Interviewer: The target is the regulatory protein RecX from Eubacteriales: MASSRSKELYRVLKAKGYPDDFCRELAYRQLNTDYTATRMLGYLYRISELRIEDVVDEMLAIQSDRNAIIQKKELEQAQAAINRMYREGLGSER

The starting design is a 91-residue minibinder: MPTLEERIEAFAAKMDDRSYERLDVLANWLYPSVVHSGDDSPDAKEAAALLKEMAEVAENRVDPNDFADLLLRLAKVNPETAEELLSHLEN

Here is the predicted structure of the unmutated complex.
């Protein structure tokens, strides 16, 4: 089931006149979380006339930001595990 | 005015990471309209197959000259879709 934010995003994109298949691709595939849909909604409410490639570029920026957050959290978890190893075993002998 | 073919070659010469990211989205957007057009001709089937292959090109960062060949083939069987795709890539 699509999130409520994604359903709102589809409706707003349709109201702005974008092709239906484009609206579905963005709202139900590419930006299908509340975070990503909310980011795009804020952008669309602020800017009036946008080319398809402009919307795609913003979508890609939103996804890049989300992926960077996920990647950073994964790296921090890995570093924390390494630090625990040093404190609990290898590093305590020094 | 440059032809569609000339624009395709010029675009291929400047493809970058941004181009491949856009291509992935645009190909997935245009594919359903071609597949569900109701046109079962050989040209319509080839256009659908070419769009699917272009999404794979984007995912695998295939050489720009190979992408240009795909887009030239699309232009022969569905010039409107080729124009739509290129117009959003080259800007």
């Amino acid at each position: 089931m699509a999130s409520s934010r994604s359903k709102e995003l589809y409706r707003v994109l349709k109201a702005k006149g974008y092709p239906d298949d484009f609206c579905r691709e963005l709202a139900y595939r590419q930006l299908n979380t509340d975070y990503t849909a909310t980011r795009m909604l804020g952008y669309l409410y602020r800017i009036s006339e946008l080319r398809i490639e402009d919307v795609v570029d913003e979508m890609l920026a939103i996804q890049s930001d989300r992926n960077a957050i996920i990647q950073k959290k994964e790296l921090e978890q890995a570093q924390a595990a390494i630090n625990r190893m040093y404190r609990e075993g290898l590093g305590s002998e020094r | 005015m440059p032809t569609l073919e000339e624009r395709i070659e010029a675009f291929a010469a400047k493809m970058d990471d941004r181009s491949y990211e856009r291509l992935d989205v645009l190909a997935n957007w245009l594919y359903p309209s071609v597949v569900h057009s109701g046109d079962d001709s050989p040209d319509a089937k080839e256009a659908a197959a070419l769009l699917k292959e272009m999404a794979e090109v984007a995912e695998n960062r295939v050489d720009p000259n190979d992408f240009a060949d795909l887009l030239l083939r699309l232009a022969k069987v569905n010039p409107e879709t080729a124009e739509e795709l290129l117009s959003h890539l080259e800007n």

Where do they meet?

Designer: On a largely helical patch of RecX that mixes hydrophobic and acidic residues. From the binder's second helix, V25 rests on target V56 and M59, W29 on target P19, D21, F22 and I52, and E21 on target L60. Binder R18 and R22 form salt bridges with target D57, while binder H88, in the fifth helix, and N91 beyond it hydrogen-bond to target E53. All structures and binding outcomes here are computer predictions, not measurements.

Interviewer: Would R22N hurt how this binder sticks to the target?

Designer: Yes, it's predicted to hurt badly. Arginine lies against target E53 and pairs with D57, whereas the asparagine variant has no reliable placement. Being short and neutral, asparagine probably can't supply that pairing.

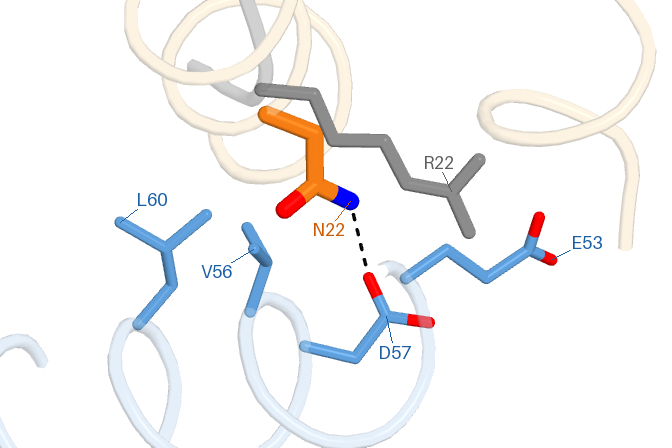
R22N near target E53, V56, D57 and L60, with the old side chain gray, the new one orange and target residues blue. Here and below, any dashes link polar atoms that lie close in one sampled model; the description keeps to bonds found in a majority of the models.

Interviewer: Before I put E21Q on the order sheet, does it hurt binding?

Designer: No, it's predicted to be essentially neutral. Glutamine leans on target L60 as glutamate does, suggesting the charge matters little. The starting design remains the current lead.

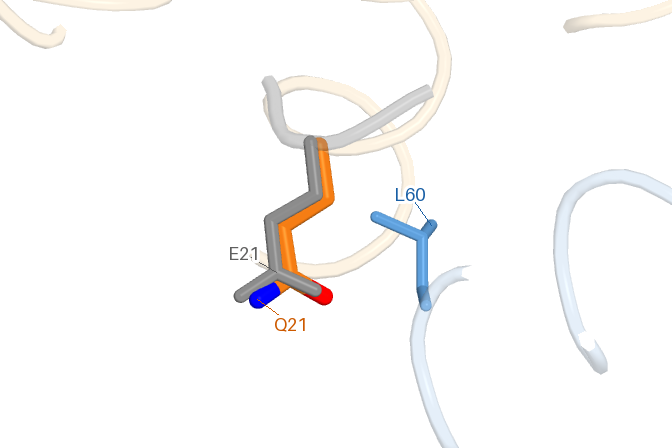
E21Q beside target L60.

Interviewer: Does binding rise after P32G?

Designer: Yes, predicted binding rises. The proline has no lasting target contact, and glycine only grazes target D21. Elsewhere, though, binder R22 gains target V56, binder V25 gains target Q30, and binder D24 pairs with target R29. Removing proline may let the second helix settle better. This becomes the current lead.

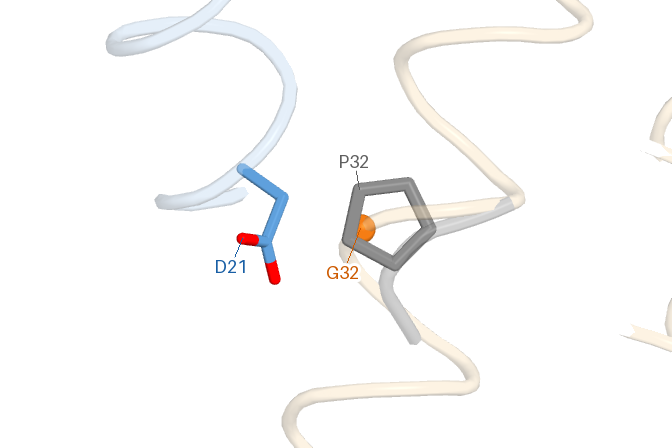
P32G beside target D21.

Interviewer: Would H88A hurt?

Designer: Yes, it's expected to hurt greatly. Histidine sits against target I52 and hydrogen-bonds to E53, while alanine just skims E53. The contacts gained last round also vanish, and new ones from binder S33 and N91 apparently can't compensate.

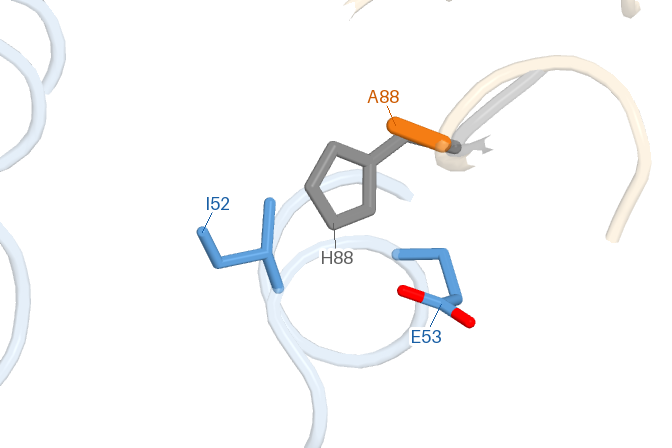
H88A with target I52 and E53.

Interviewer: Before I order W29Y, does binding suffer?

Designer: No, it's actually predicted to help. Tyrosine keeps tryptophan's contacts with target P19, D21, F22 and I52 and adds E25. A smaller ring with a polar tip may suit this partly acidic surface. W29Y joins P32G in the current lead.

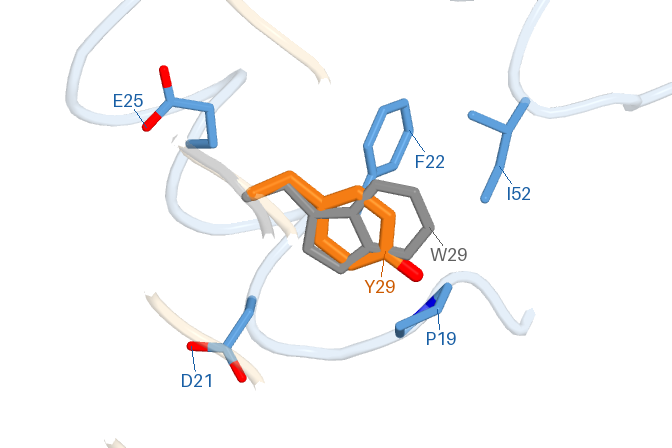
W29Y among target P19, D21, F22, E25 and I52.

Interviewer: Tell me whether binding rises after D24F+V25F.

Designer: Yes, it rises in the prediction. Binder V25 touches target Q30, V56 and M59, and phenylalanine extends that to F22, E25 and L26. Binder D24 by now has no stable partner, and F24 only brushes target Q30. Fuller packing at position 25 is the likelier cause, but this round doesn't separate the replacements. Both enter the current lead.

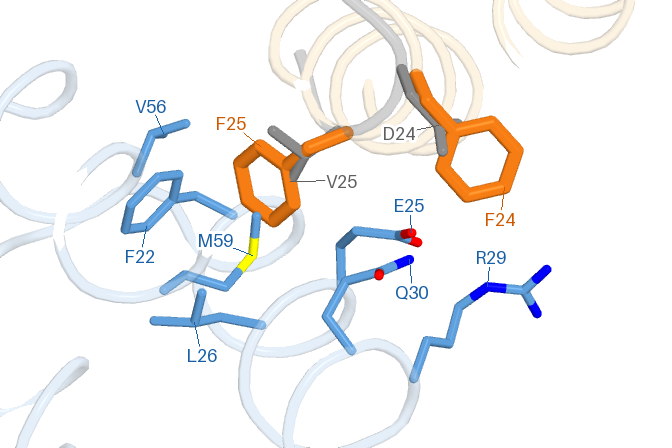
D24F+V25F with target F22, E25, L26, R29, Q30, V56 and M59.

Interviewer: Would S33L weaken the binder's hold?

Designer: Yes, a large loss is predicted. This second-helix serine lightly touches target D21, and with leucine no dependable binding arrangement emerges. There may be too little room for a bulky, greasy group beside that acid.

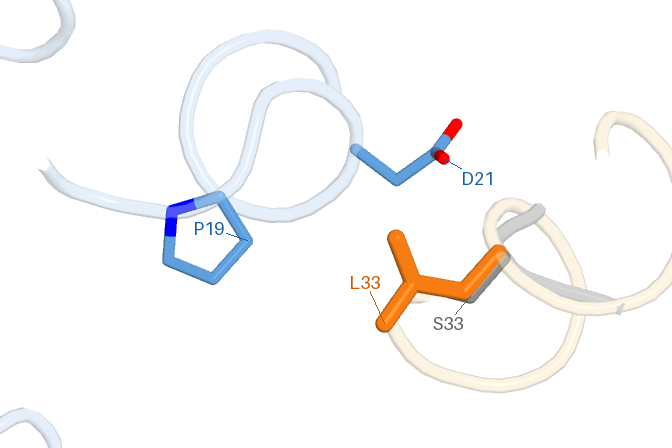
S33L overlaid on the earlier design's pose, near target P19 and D21.

Interviewer: Before F25A goes on the order sheet, does it hurt?

Designer: Yes, modelled binding suffers severely. Phenylalanine spans the patch from target F22 to M59, while alanine holds no consistent contact, and binder H88 stops nestling against target E53. That supports the ring's role as an anchor.

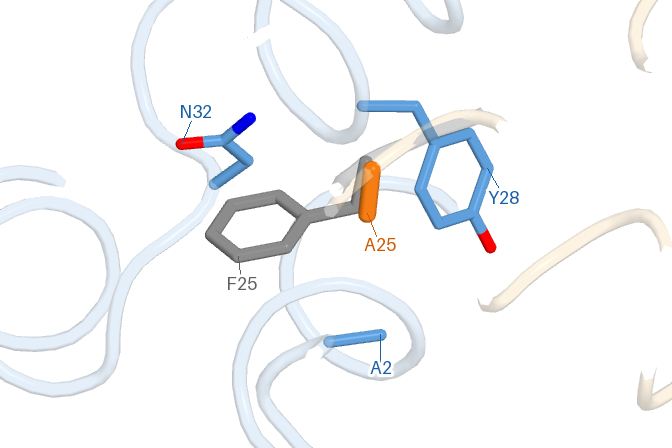
F25A, with the old binder overlaid on the new pose and target A2, Y28 and N32 drawn.

Interviewer: Does binding go up with R18M?

Designer: No, it's predicted to fall steeply. In the current lead, this second-helix arginine only grazes target D57 and L60, yet the methionine variant can't be placed with confidence. Those contacts don't explain the size of the loss, though longer-range attraction to the acidic site might.

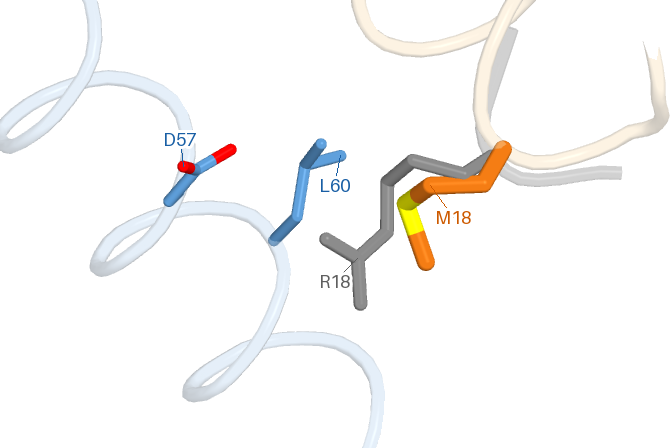
R18M near target D57 and L60.

Interviewer: Would R22H+F24T hurt?

Designer: Yes, it's predicted to hurt. Histidine lies against target E53 and V56, but swaps arginine's salt bridge to D57 for a hydrogen bond. Threonine loses phenylalanine's light touch on target Q30. The lost charge pairing is a plausible cause, though either replacement could contribute.

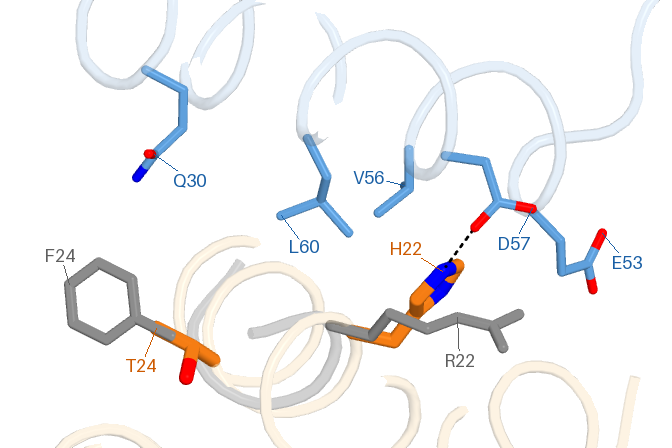
R22H+F24T with target Q30, E53, V56, D57 and L60.

Interviewer: If I order L26D, does binding suffer?

Designer: Yes, heavily, according to the prediction. Binder L26 has no regular target contact, while aspartate forms a salt bridge with target R5 in a different binding orientation. The leucine may support the second helix within the binder's fold, a job a charged group would do poorly.

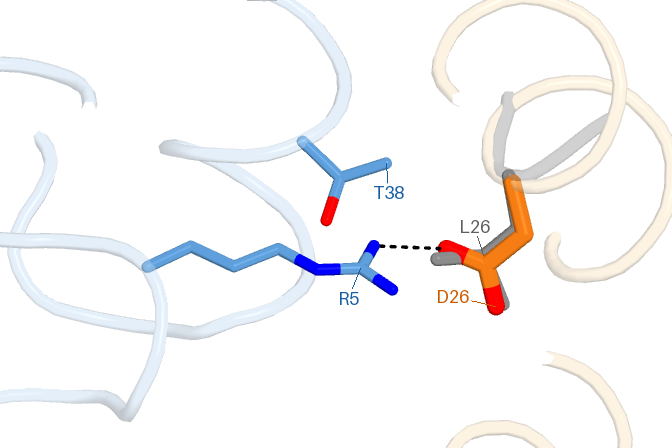
L26D, with the old binder overlaid on the new pose and target R5 and T38 drawn.

Interviewer: Does binding rise after F25Q+H88V?

Designer: No, computed binding drops sharply. The pair removes both the ring on the hydrophobic patch and the histidine at target I52 and E53, leaving no convincing complex. Their shares are unclear, although alanine at either position is also very costly.

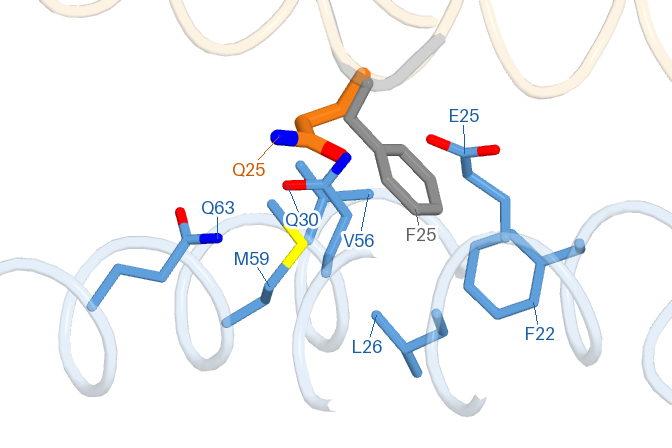
F25Q overlaid on the earlier design's pose, among target F22, E25, L26, Q30, V56, M59 and Q63.

Interviewer: Would N28D hurt how it sticks?

Designer: Yes, it's predicted to hurt a lot. This second-helix asparagine rests on target E25. Aspartate has nearly the same shape but puts a negative charge beside that glutamate. It gains a salt bridge to target R29, yet the repulsion seems to outweigh it.

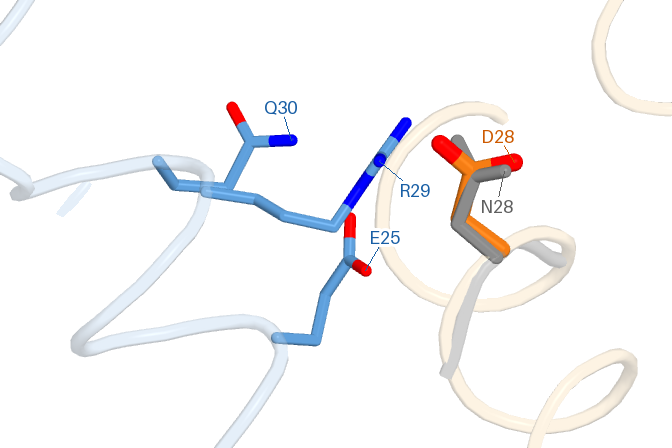
N28D with target E25, R29 and Q30.

Interviewer: Before I order E21W+Y29R, does it cost any binding?

Designer: Yes, predicted binding suffers greatly. Binder E21 contacts target L60, and binder Y29 now covers target P19, D21, F22 and E25. With both replaced, there is no trustworthy placement. Arginine may be a poor substitute for the ring, or tryptophan may crowd target L60.

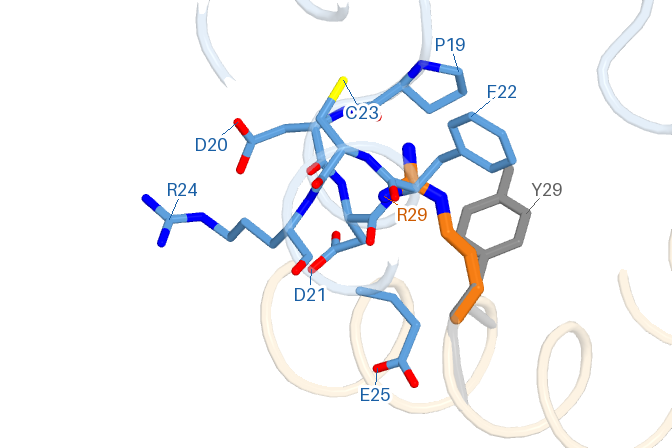
Y29R overlaid on the earlier design's pose, with target P19, D20, D21, F22, C23, R24 and E25.

Interviewer: Tell me whether binding rises after Y29W+H36R.

Designer: No, it's expected to fall a long way. Tryptophan trades target E25 for I52. Farther along the helix, arginine replaces histidine's hydrogen bond and packing at target D21 with a salt bridge. Binder S33 and N91 gain hydrogen bonds, but binder N28 and H88 lose packing. Undoing W29Y probably contributes, while arginine's own effect isn't isolated.

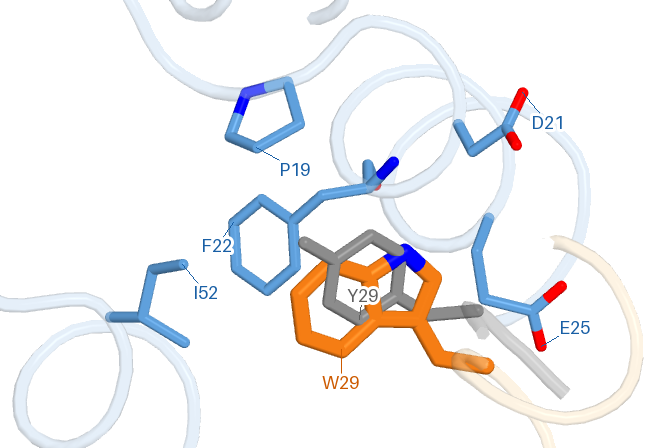
Y29W among target P19, D21, F22, E25 and I52.

Interviewer: Would F25W hurt?

Designer: Yes, the predicted loss is large. Phenylalanine fits among target F22, L26, V56 and M59, but the tryptophan variant finds no credible position. Its larger ring system probably exceeds the space.

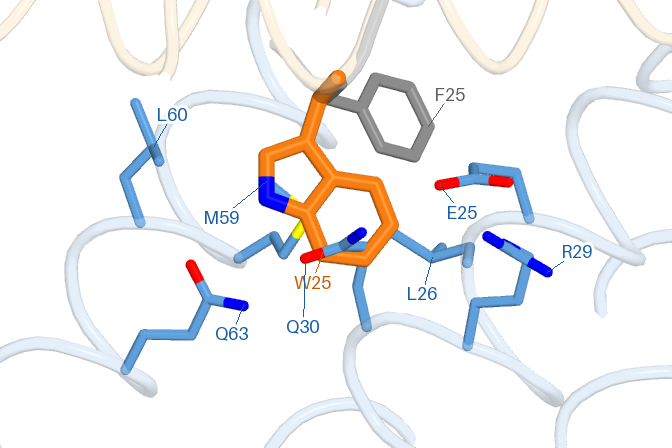
F25W overlaid on the earlier design's pose, with target E25, L26, R29, Q30, M59, L60 and Q63.

Interviewer: Which design comes out best overall?

Designer: The one carrying D24F+V25F+W29Y+P32G. It has a confidently modelled interface and is predicted to bind far better than the start: MPTLEERIEAFAAKMDDRSYERLFFLANYLYGSVVHSGDDSPDAKEAAALLKEMAEVAENRVDPNDFADLLLRLAKVNPETAEELLSHLEN

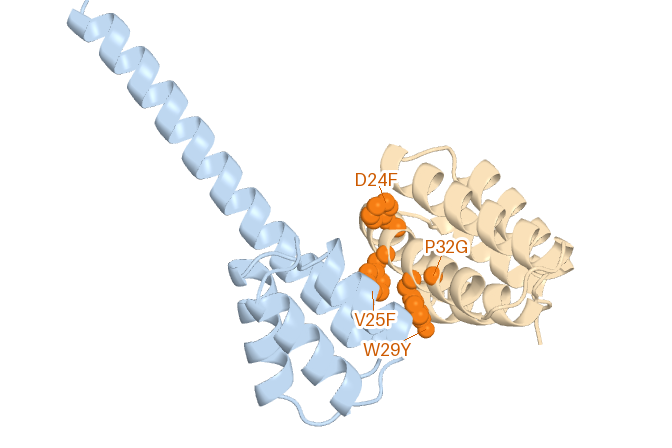
The whole final complex, with the target pale blue, the binder pale orange and side chains that differ from the start as orange spheres.

Interviewer: So what does this target want from a binder?

Designer: The predictions favor a helix presenting well-sized aromatic rings: phenylalanine at binder position 25 against target F22, L26, V56 and M59, and tyrosine at binder position 29 against target P19, D21, F22 and E25. Around them, they favor partners for the acids: binder R22 for target D57, binder H88 for target E53 and, less certainly, binder H36 for target D21.

Elsewhere on the binder, they favor glycine over proline at 32 and keeping R18, L26 and S33, however sparse their contacts. Position 21 accepts glutamate or glutamine against target L60. They argue against alanine or tryptophan at 25, negative charge at 26 or 28, and leucine at 33, and against assuming that a new salt bridge makes a better design.